Side-chain edits in a nanobody designed against a Marinobacter DUF2218 protein

Target, a DUF2218 domain-containing protein from an unclassified Marinobacter (possibly one domain of it): MKKESPPVKTLQTIVAIEQPSLLLNRLCKHFRHKVPAEWDEHQGRVEFKPGLCLLTAEGNRLHILLEAETDSALESLKMILDIHIQRMARKEELELTWESAPT

Starting nanobody (VHH): DVQLVESGGGLVQAGGSLGLSCAASGTSISSSRLGWYRQAPGKQREMVATSFSNFAPLYADSAKGRFTISRDNAKNTVYLQMNSLKPEDTAVYYCNYLGLTYGRLSPHYWGQGTQVTVSS

Predicted starting complex, target first:
Amino acid sequence: MKKESPPVKTLQTIVAIEQPSLLLNRLCKHFRHKVPAEWDEHQGRVEFKPGLCLLTAEGNRLHILLEAETDSALESLKMILDIHIQRMARKEELELTWESAPT
Amino acid sequence: DVQLVESGGGLVQAGGSLGLSCAASGTSISSSRLGWYRQAPGKQREMVATSFSNFAPLYADSAKGRFTISRDNAKNTVYLQMNSLKPEDTAVYYCNYLGLTYGRLSPHYWGQGTQVTVSS
């Protein structure tokens, strides 16, 4: 089914990690100092100024969805997440592949 | 596959209320990001309300205090209660689903929309 041109743009990634809930907690706890955030062991939401970040932890994966109105805003969110995930996952070689939502 | 069907739209006088519903099929909505969007003639589609997990819903400024999003996981249905309606709320209202499926990237799904017309 063809989608209408949506008002929000998205990027998604899946982080393979042994303790995804721990990474979720570290990220949300860190960002709450600057922006609104809500989370539990399984899901999280961080309200950045450029857009939203939604997180879901299950098994050995952390799914991260970014939503924003512009590509520039999405790139800003992506950059923030790339830096902090690498640092907080304590895996120096962790490389993320971000993808737009499938149609 | 996921299908969304909106209902509950119609004509209402300013100050009135309407309840919209969006029945989902093909997946569970319990861990999904669900939203209501609207598009008035000649305008871009805009967010009205979103629901994710058991967190407090997010609302556009134009909807705060008047609209309430809710979900019933047993009925696999998301709702939008609209109170104190104004002529500027006139639009086609769309339900949007984005499943944060474990191990898979989820596409956006949209319903066909339901017309809400608020007369002065």
């Amino acid at each position: 089914m063809k989608k209408e041109s949506p008002p929000v743009k998205t990027l998604q990634t899946i982080v393979a990690i042994e303790q995804p809930s721990l990474l979720l907690n570290r990220l949300c706890k860190h960002f709450r100092h600057k922006v609104p955030a809500e989370w539990d062991e399984h899901q999280g939401r961080v309200e950045f100024k450029p857009g939203l970040c939604l997180l879901t932890a299950e098994g050995n994966r952390l799914h991260i969805l970014l939503e924003a109105e512009t590509d520039s805003a999405l790139e800003s969110l992506k950059m923030i997440l790339d830096i902090h995930i690498q640092r907080m996952a304590r895996k120096e070689e962790l490389e993320l592949t971000w993808e737009s939502a499938p149609t | 596959d996921v299908q969304l069907v909106e209902s509950g739209g119609g004509l209402v006088q300013a100050g009135g209320s309407l309840g919209l519903s969006c029945a989902a099929s093909g997946t569970s909505i319990s861990s999904s990001r669900l939203g209501w969007y609207r598009q008035a003639p000649g305008k871009q589609r805009e967010m009205v309300a979103t629901s994710f997990s058991n967190f407090a819903p997010l609302y556009a400024d134009s909807a705060k205090g008047r609209f309430t999003i809710s979900r019933d996981n047993a009925k696999n249905t998301v709702y939008l209660q609209m109170n104190s309606l104004k002529p500027e709320d006139t639009a086609v209202y769309y339900c949007n689903y984005l499943g944060l499926t474990y191990g898979r990237l989820s596409p956006h799904y949209w319903g066909q929309g339901t017309q809400v017309t608020v007369s002065s």

The site consists mostly of target strand residues, among them Q12, E38, Q43, R45, L54, T56, H63, L65 and E67. Nanobody CDR2 lies against the stretch from E38 to R45, CDR3 reaches from L54 and L65 across to Q12, CDR1 meets Q43 and E67, and the framework touches the loop at P7. Numbering is sequential along each chain and follows no antibody scheme.

The structures are predicted, and every statement about binding is derived from them without any measurement. All edits are in the nanobody. Each mutant is built on and compared with the reference, the best design up to that point, which is initially the starting sequence.

1. H108A leaves predicted binding about level. The CDR3 histidine rests against target T10, whereas alanine only grazes target A101 and P102. Nanobody L100 also loses its contact with target L54. The histidine ring appears dispensable, but removing it brings no gain, and the reference stands.

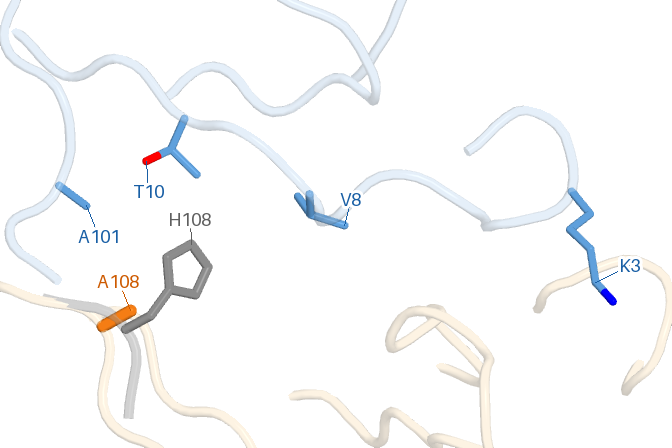
H108A near target K3, V8, T10 and A101, with the old side chain in gray, the new one in orange and target residues in blue. Only one of the repeated predictions is pictured each time, with dashes for its possible hydrogen bonds; the text counts only contacts that most of the models share.

2. R33D + S106T + P107L comes out far behind in the prediction and is dropped. No reliable pose emerges. In the reference, R33 of CDR1 lies on target L54 and forms a salt bridge with E67, while the S106 backbone hydrogen-bonds to target Q12 and P107 touches target P102. An aspartate facing a glutamate could turn attraction into repulsion, although the two CDR3 edits may contribute as well.

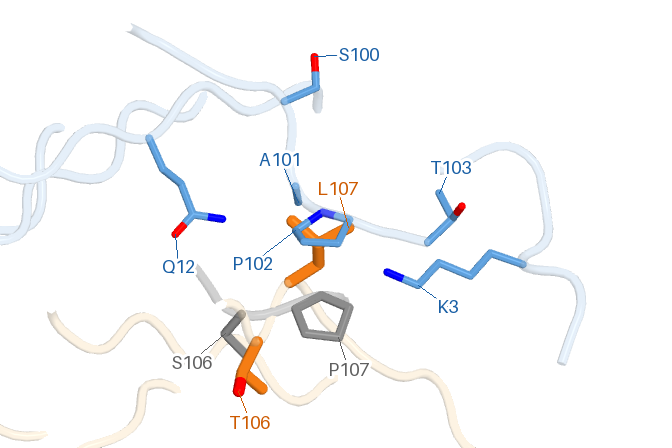
S106T and P107L, overlaid on the reference pose, near target Q12, A101 and P102.

3. With L100Q, computed binding goes down sharply. The CDR3 leucine covers target L54, H63 and L65. Glutamine instead lies against target T56 and hydrogen-bonds to it and to E58. These bonds, which compete with water, probably cannot repay the loss of nonpolar contact, and the leucine is kept.

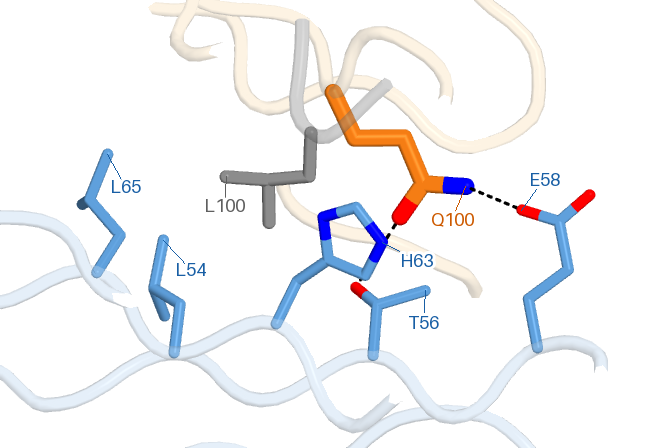
L100Q among target L54, T56, E58, H63 and L65.

4. L100V + Y109F makes little difference to predicted affinity and is not adopted. Valine keeps target H63 and adds T56, but does not reach L54 or L65. Neither residue at 109 holds a steady target contact. Elsewhere, nanobody L105 leaves target I14 and W110 leaves P7. Set beside mutant 3, this suggests that nonpolar character at 100 matters more than the exact contacts of leucine.

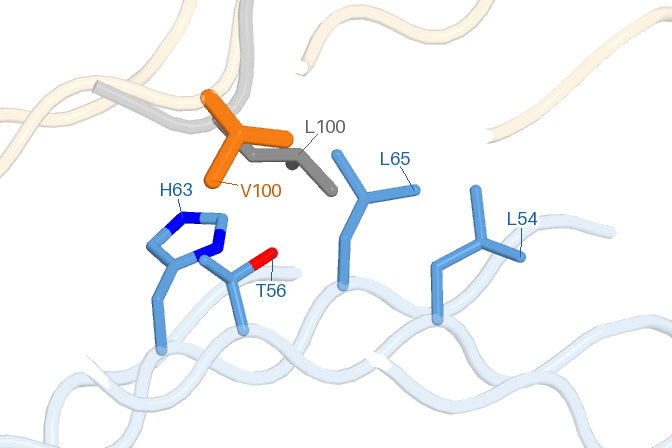
L100V beside target L54, T56, H63 and L65.

5. For F52Y + S106G, predicted binding is much weaker, and both edits are discarded. In CDR2, tyrosine retains the phenylalanine's contacts with target Q43 and L54, adds R45, and hydrogen-bonds to T56 and the L55 backbone. Glycine at 106 loses the backbone bond to target Q12. CDR3 also loosens, with L98 and L100 leaving target L65, and L105 exchanging I14 for A101. A more flexible loop could explain the loss, but a cost from the tyrosine hydroxyl cannot be excluded.

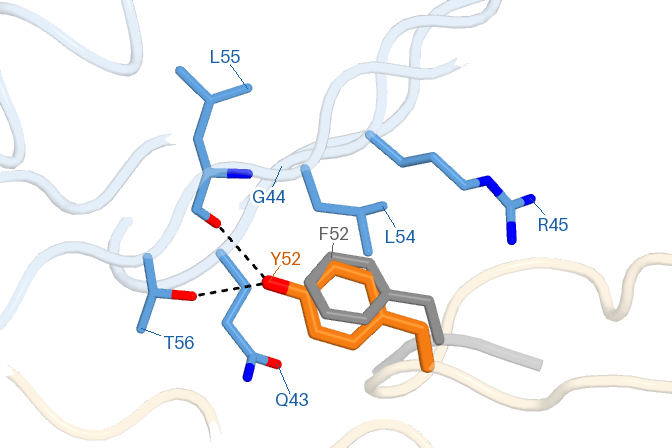
F52Y with target Q43, R45, L54, L55 and T56.

6. F52W comes out ahead in the prediction and becomes the reference. Tryptophan keeps target Q43 and L54 and extends over G44 and R45. Neighboring nanobody S53 stops pressing against Q43 but retains its hydrogen bond. The broader ring probably fills space that phenylalanine leaves open, since target G44 has no side chain to cover the strand there.

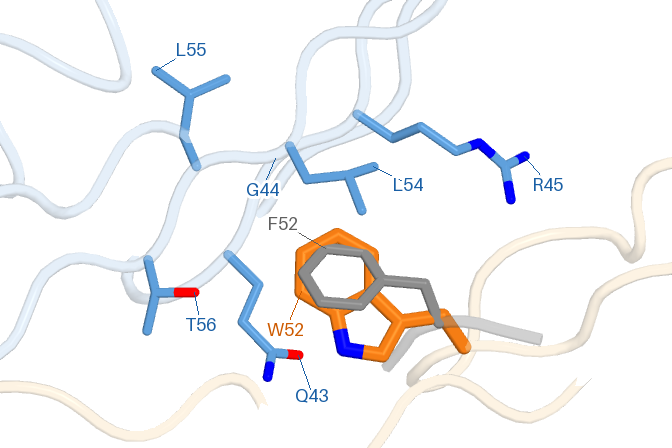
F52W against target Q43, G44, R45 and L54.

7. S53I + L98R + P107H is computed to be strongly unfavorable and is set aside. The nanobody takes up a different pose. Isoleucine cannot make the serine's side-chain hydrogen bond to target Q43 and lies on target R45 instead. Arginine at 98 gives up the leucine's contact with target L65 and pairs with D40, while H107 finds no steady partner. The new salt bridge belongs to a displaced complex, and no single edit can be blamed for the shift.

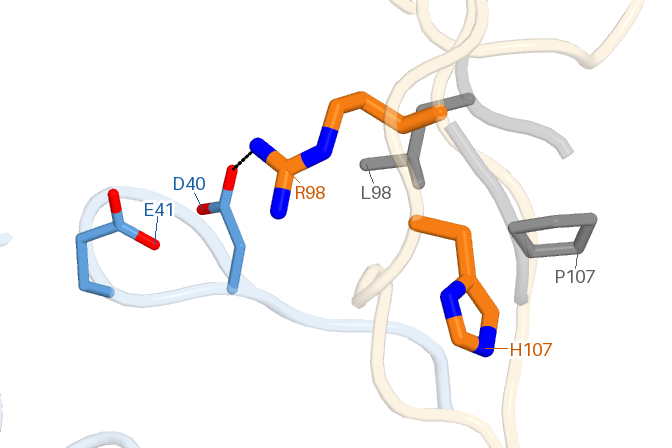
L98R and P107H near target D40 and E41, with the old nanobody overlaid on the new pose.

8. Predicted affinity is far lower for R33N + W52L, which is not kept. The complex has no dependable pose. Asparagine lacks the charge and reach that let R33 pair with target E67, and leucine lacks the flat face that W52 spreads over target Q43, G44, R45 and L54. Either loss might be enough.

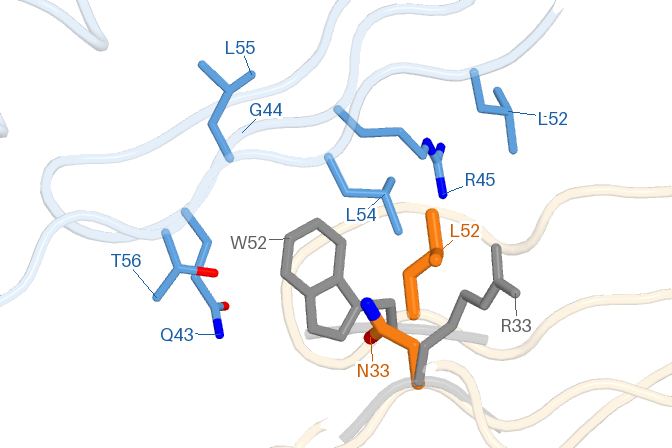
R33N and W52L, overlaid on the reference pose, near target Q43, G44, R45 and L54.

9. N54T + H108S is computed to be roughly neutral, so the reference stays. Nanobody N54 has no stable target contact, and threonine merely brushes target D40. H108 by now only skims target T10, E67, P102 and T103, and serine makes no lasting contact. Both positions seem peripheral.

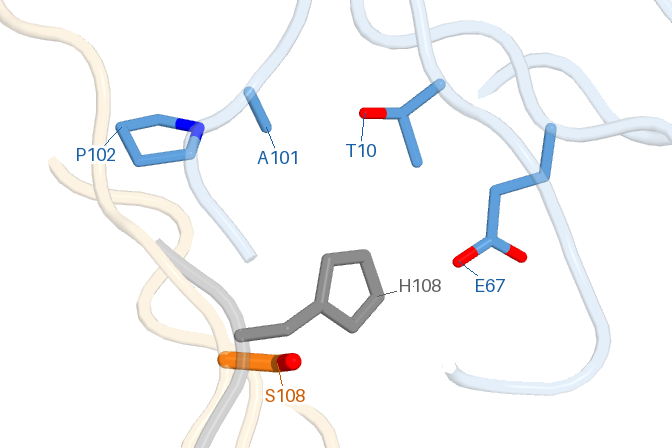
H108S near target T10, E67, A101 and P102.

10. F55L falls well behind in the prediction, and phenylalanine is retained. The CDR2 ring lies across target E38, W39, Q43, G44 and R45. Leucine keeps E38, W39 and G44 but misses Q43 and R45, and nanobody W52 comes away from target G44 and R45 too. Hydrophobicity alone seems insufficient here; the ring probably covers the strands and helps seat the tryptophan.

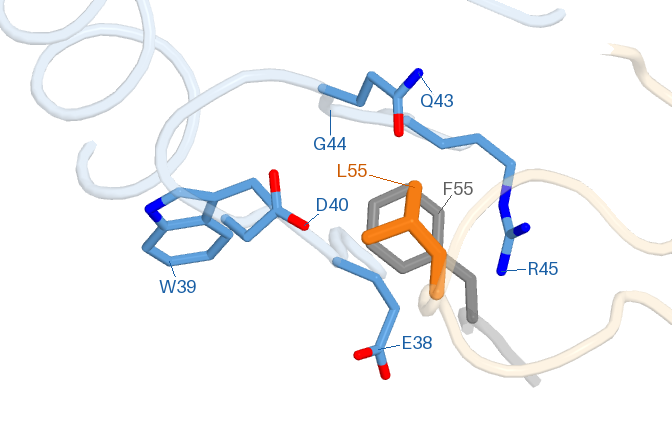
F55L against target E38, W39, Q43, G44 and R45.

11. With S31A + Y102Q, computed binding hardly moves, and neither edit is taken up. Serine and alanine at CDR1 position 31 both make only marginal contact with target Q43. In CDR3, Y102 just grazes target E58, and glutamine settles against it more closely. Neither the serine hydroxyl nor the tyrosine ring appears to contribute much.

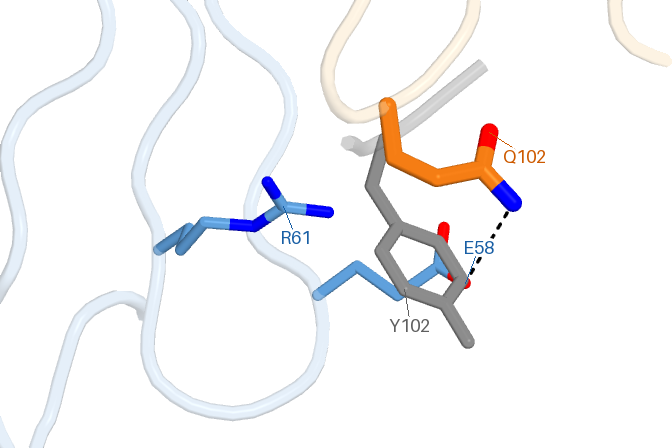
Y102Q beside target E58 and R61.

12. For Y102A + H108S, predicted binding is stronger, and the pair enters the reference. Where tyrosine only skims target E58, alanine nestles against T56, A57, E58 and R61, and nanobody S106 gains a hydrogen bond to target H63. S108, like the histidine, remains at the fringe. A small residue at 102 may let CDR3 approach more closely. The neutral result with H108S in mutant 9 points toward Y102A, although that edit is never tested alone.

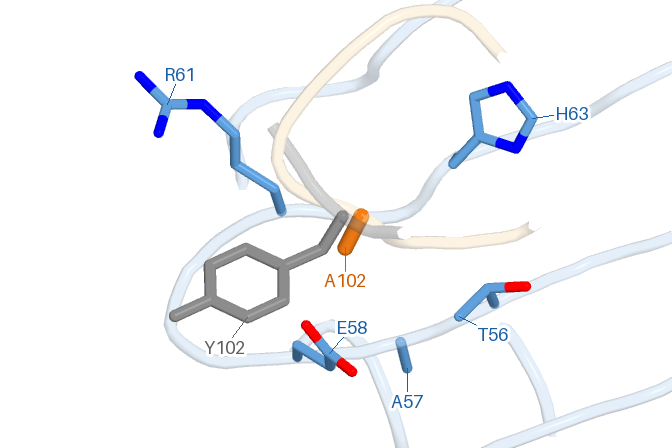
Y102A with target T56, A57, E58, R61 and H63.

13. A56S + L58Q + S106A is computed to be favorable, and all three edits are carried forward. In CDR2, S56 preserves the backbone hydrogen bonds to target E38 and R45 and adds a side-chain bond to E38. Q58 stays on target R45 and replaces the leucine's packing against target E47 and L52 with a hydrogen bond to E47. A106 loses the bond to target H63 but keeps its backbone bond to Q12. Polar donors plausibly suit the two glutamates, though the gain cannot be divided among the edits.

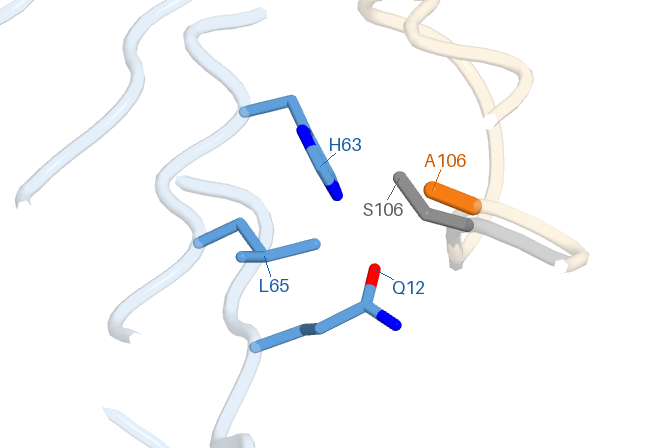
S106A near target Q12, H63 and L65.

14. F55T sends computed binding steeply down and is rejected. No convincing pose is found. Threonine is short, branched and partly polar, and presumably cannot cover the patch formed by target E38, W39, Q43, G44 and R45. This agrees with the need for a broad ring inferred from mutant 10.

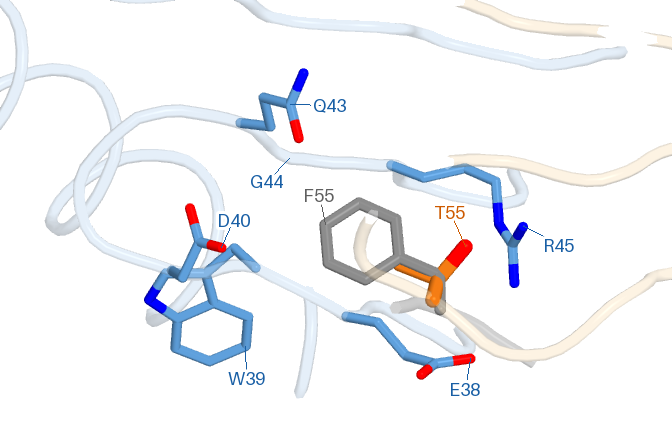
F55T, overlaid on the reference pose, by target E38, W39, Q43, G44 and R45.

15. With S56F, predicted affinity is much lower, so serine stays. The placement of the nanobody becomes uncertain. Phenylalanine removes the hydroxyl that bonds to target E38, but the earlier alanine lacks it too and still docks. Bulk is the likelier problem, at a position whose backbone must come close to target E38 and R45.

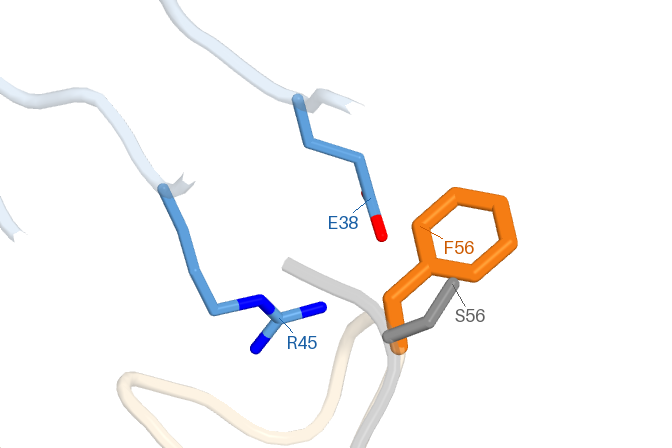
S56F, overlaid on the reference pose, beside target E38 and R45.

16. S53T + A102G + G103Y ends up far behind in the prediction and goes no further. Threonine loses the serine's hydrogen bond to target Q43. G102 trades the alanine's snug fit for backbone bonds to target E58 and R61, and nanobody L100 leaves target L54. Y103, like glycine, scarcely reaches target I14. The lost bond and looser packing are both plausible causes, and this mutant cannot separate them.

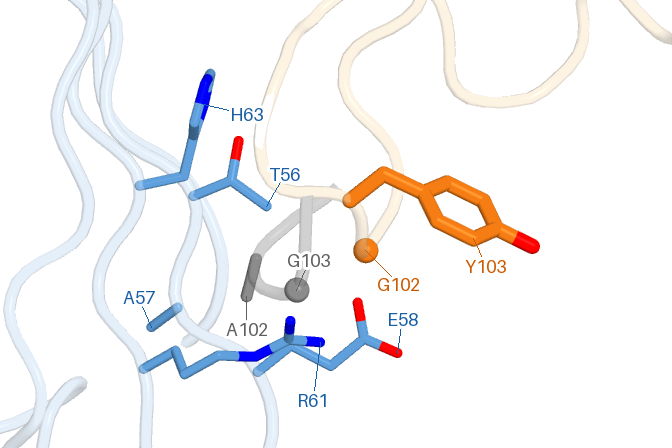
A102G and G103Y near target T56, A57, E58, R61 and H63.

17. Predicted binding is far weaker for F55G + A102S + R104Y, and the reference is unchanged. No pose can be trusted. Glycine removes the whole ring from the patch around target W39 and G44, which could suffice given mutants 10 and 14. Little can therefore be learned about serine at the close-fitting position 102, or about replacing R104, which only brushes target I14 and H63.

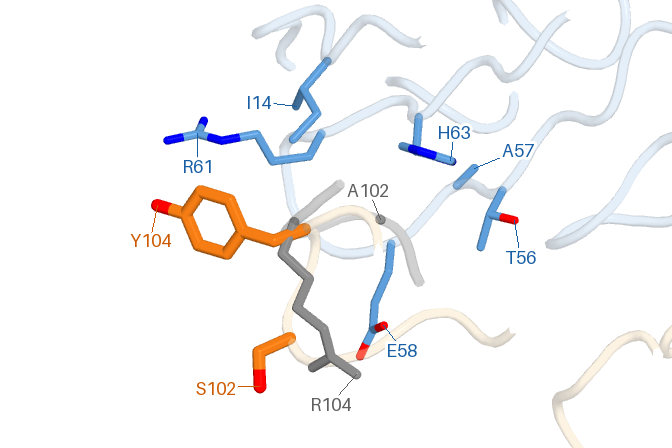
A102S and R104Y, overlaid on the reference pose, near target I14, T56, E58, R61 and H63.

18. T101S + G103L comes out about even in the prediction and is not retained. Both residues at 101 lightly touch target T56 and H63, and leucine at 103 only skims target I14 and R61. Nanobody A102 loses target A57, while framework R45 gains a salt bridge with target E4. These two CDR3 positions appear to have room for variation.

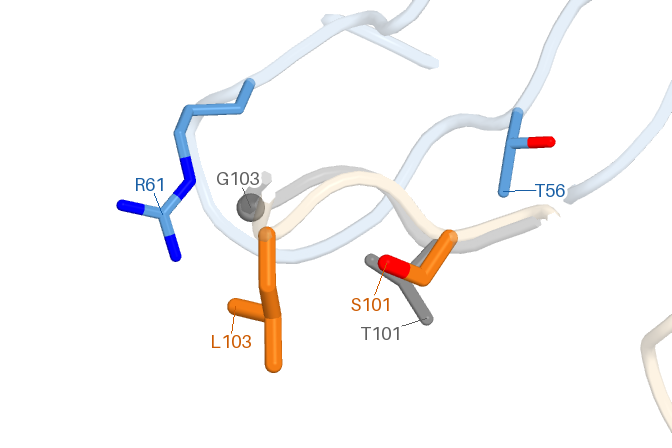
T101S and G103L near target T56 and R61.

The best design overall is mutant 13, which carries F52W + A56S + L58Q + Y102A + S106A + H108S. Its modelled interface is confident, and its predicted binding is much stronger than that of the starting nanobody.

Final sequence: DVQLVESGGGLVQAGGSLGLSCAASGTSISSSRLGWYRQAPGKQREMVATSWSNFSPQYADSAKGRFTISRDNAKNTVYLQMNSLKPEDTAVYYCNYLGLTAGRLAPSYWGQGTQVTVSS

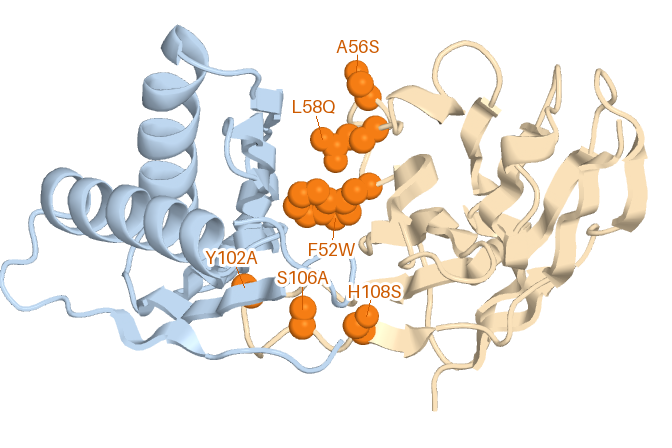
The whole final complex, with the target in pale blue, the nanobody in pale orange and side chains that differ from the start as orange spheres.

Against this target, the predictions favor two broad aromatic residues in CDR2, W52 and F55, covering the target strands around Q43, G44 and R45. Beside them, they favor a small residue at 56 that allows backbone bonding to target E38 and R45, and the combination of S56 and Q58 as donors to target E38 and E47. In CDR3, the preferred arrangement has a nonpolar side chain at 100, alanine at 102 close to target T56 through E58, and a backbone bond from 106 to target Q12.

Nanobody R33, S53 and L98, facing target E67, Q43 and L65 respectively, are best kept, although the evidence comes only from combined edits. Positions 31, 54, 101, 103, 108 and 109 each tolerate at least one substitution. The clearest things to avoid are a smaller, nonaromatic residue at 55, bulk at 56 and glutamine at 100. More generally, the predictions do not favor new hydrogen bonds or salt bridges that come at the expense of the nonpolar contact with target L65.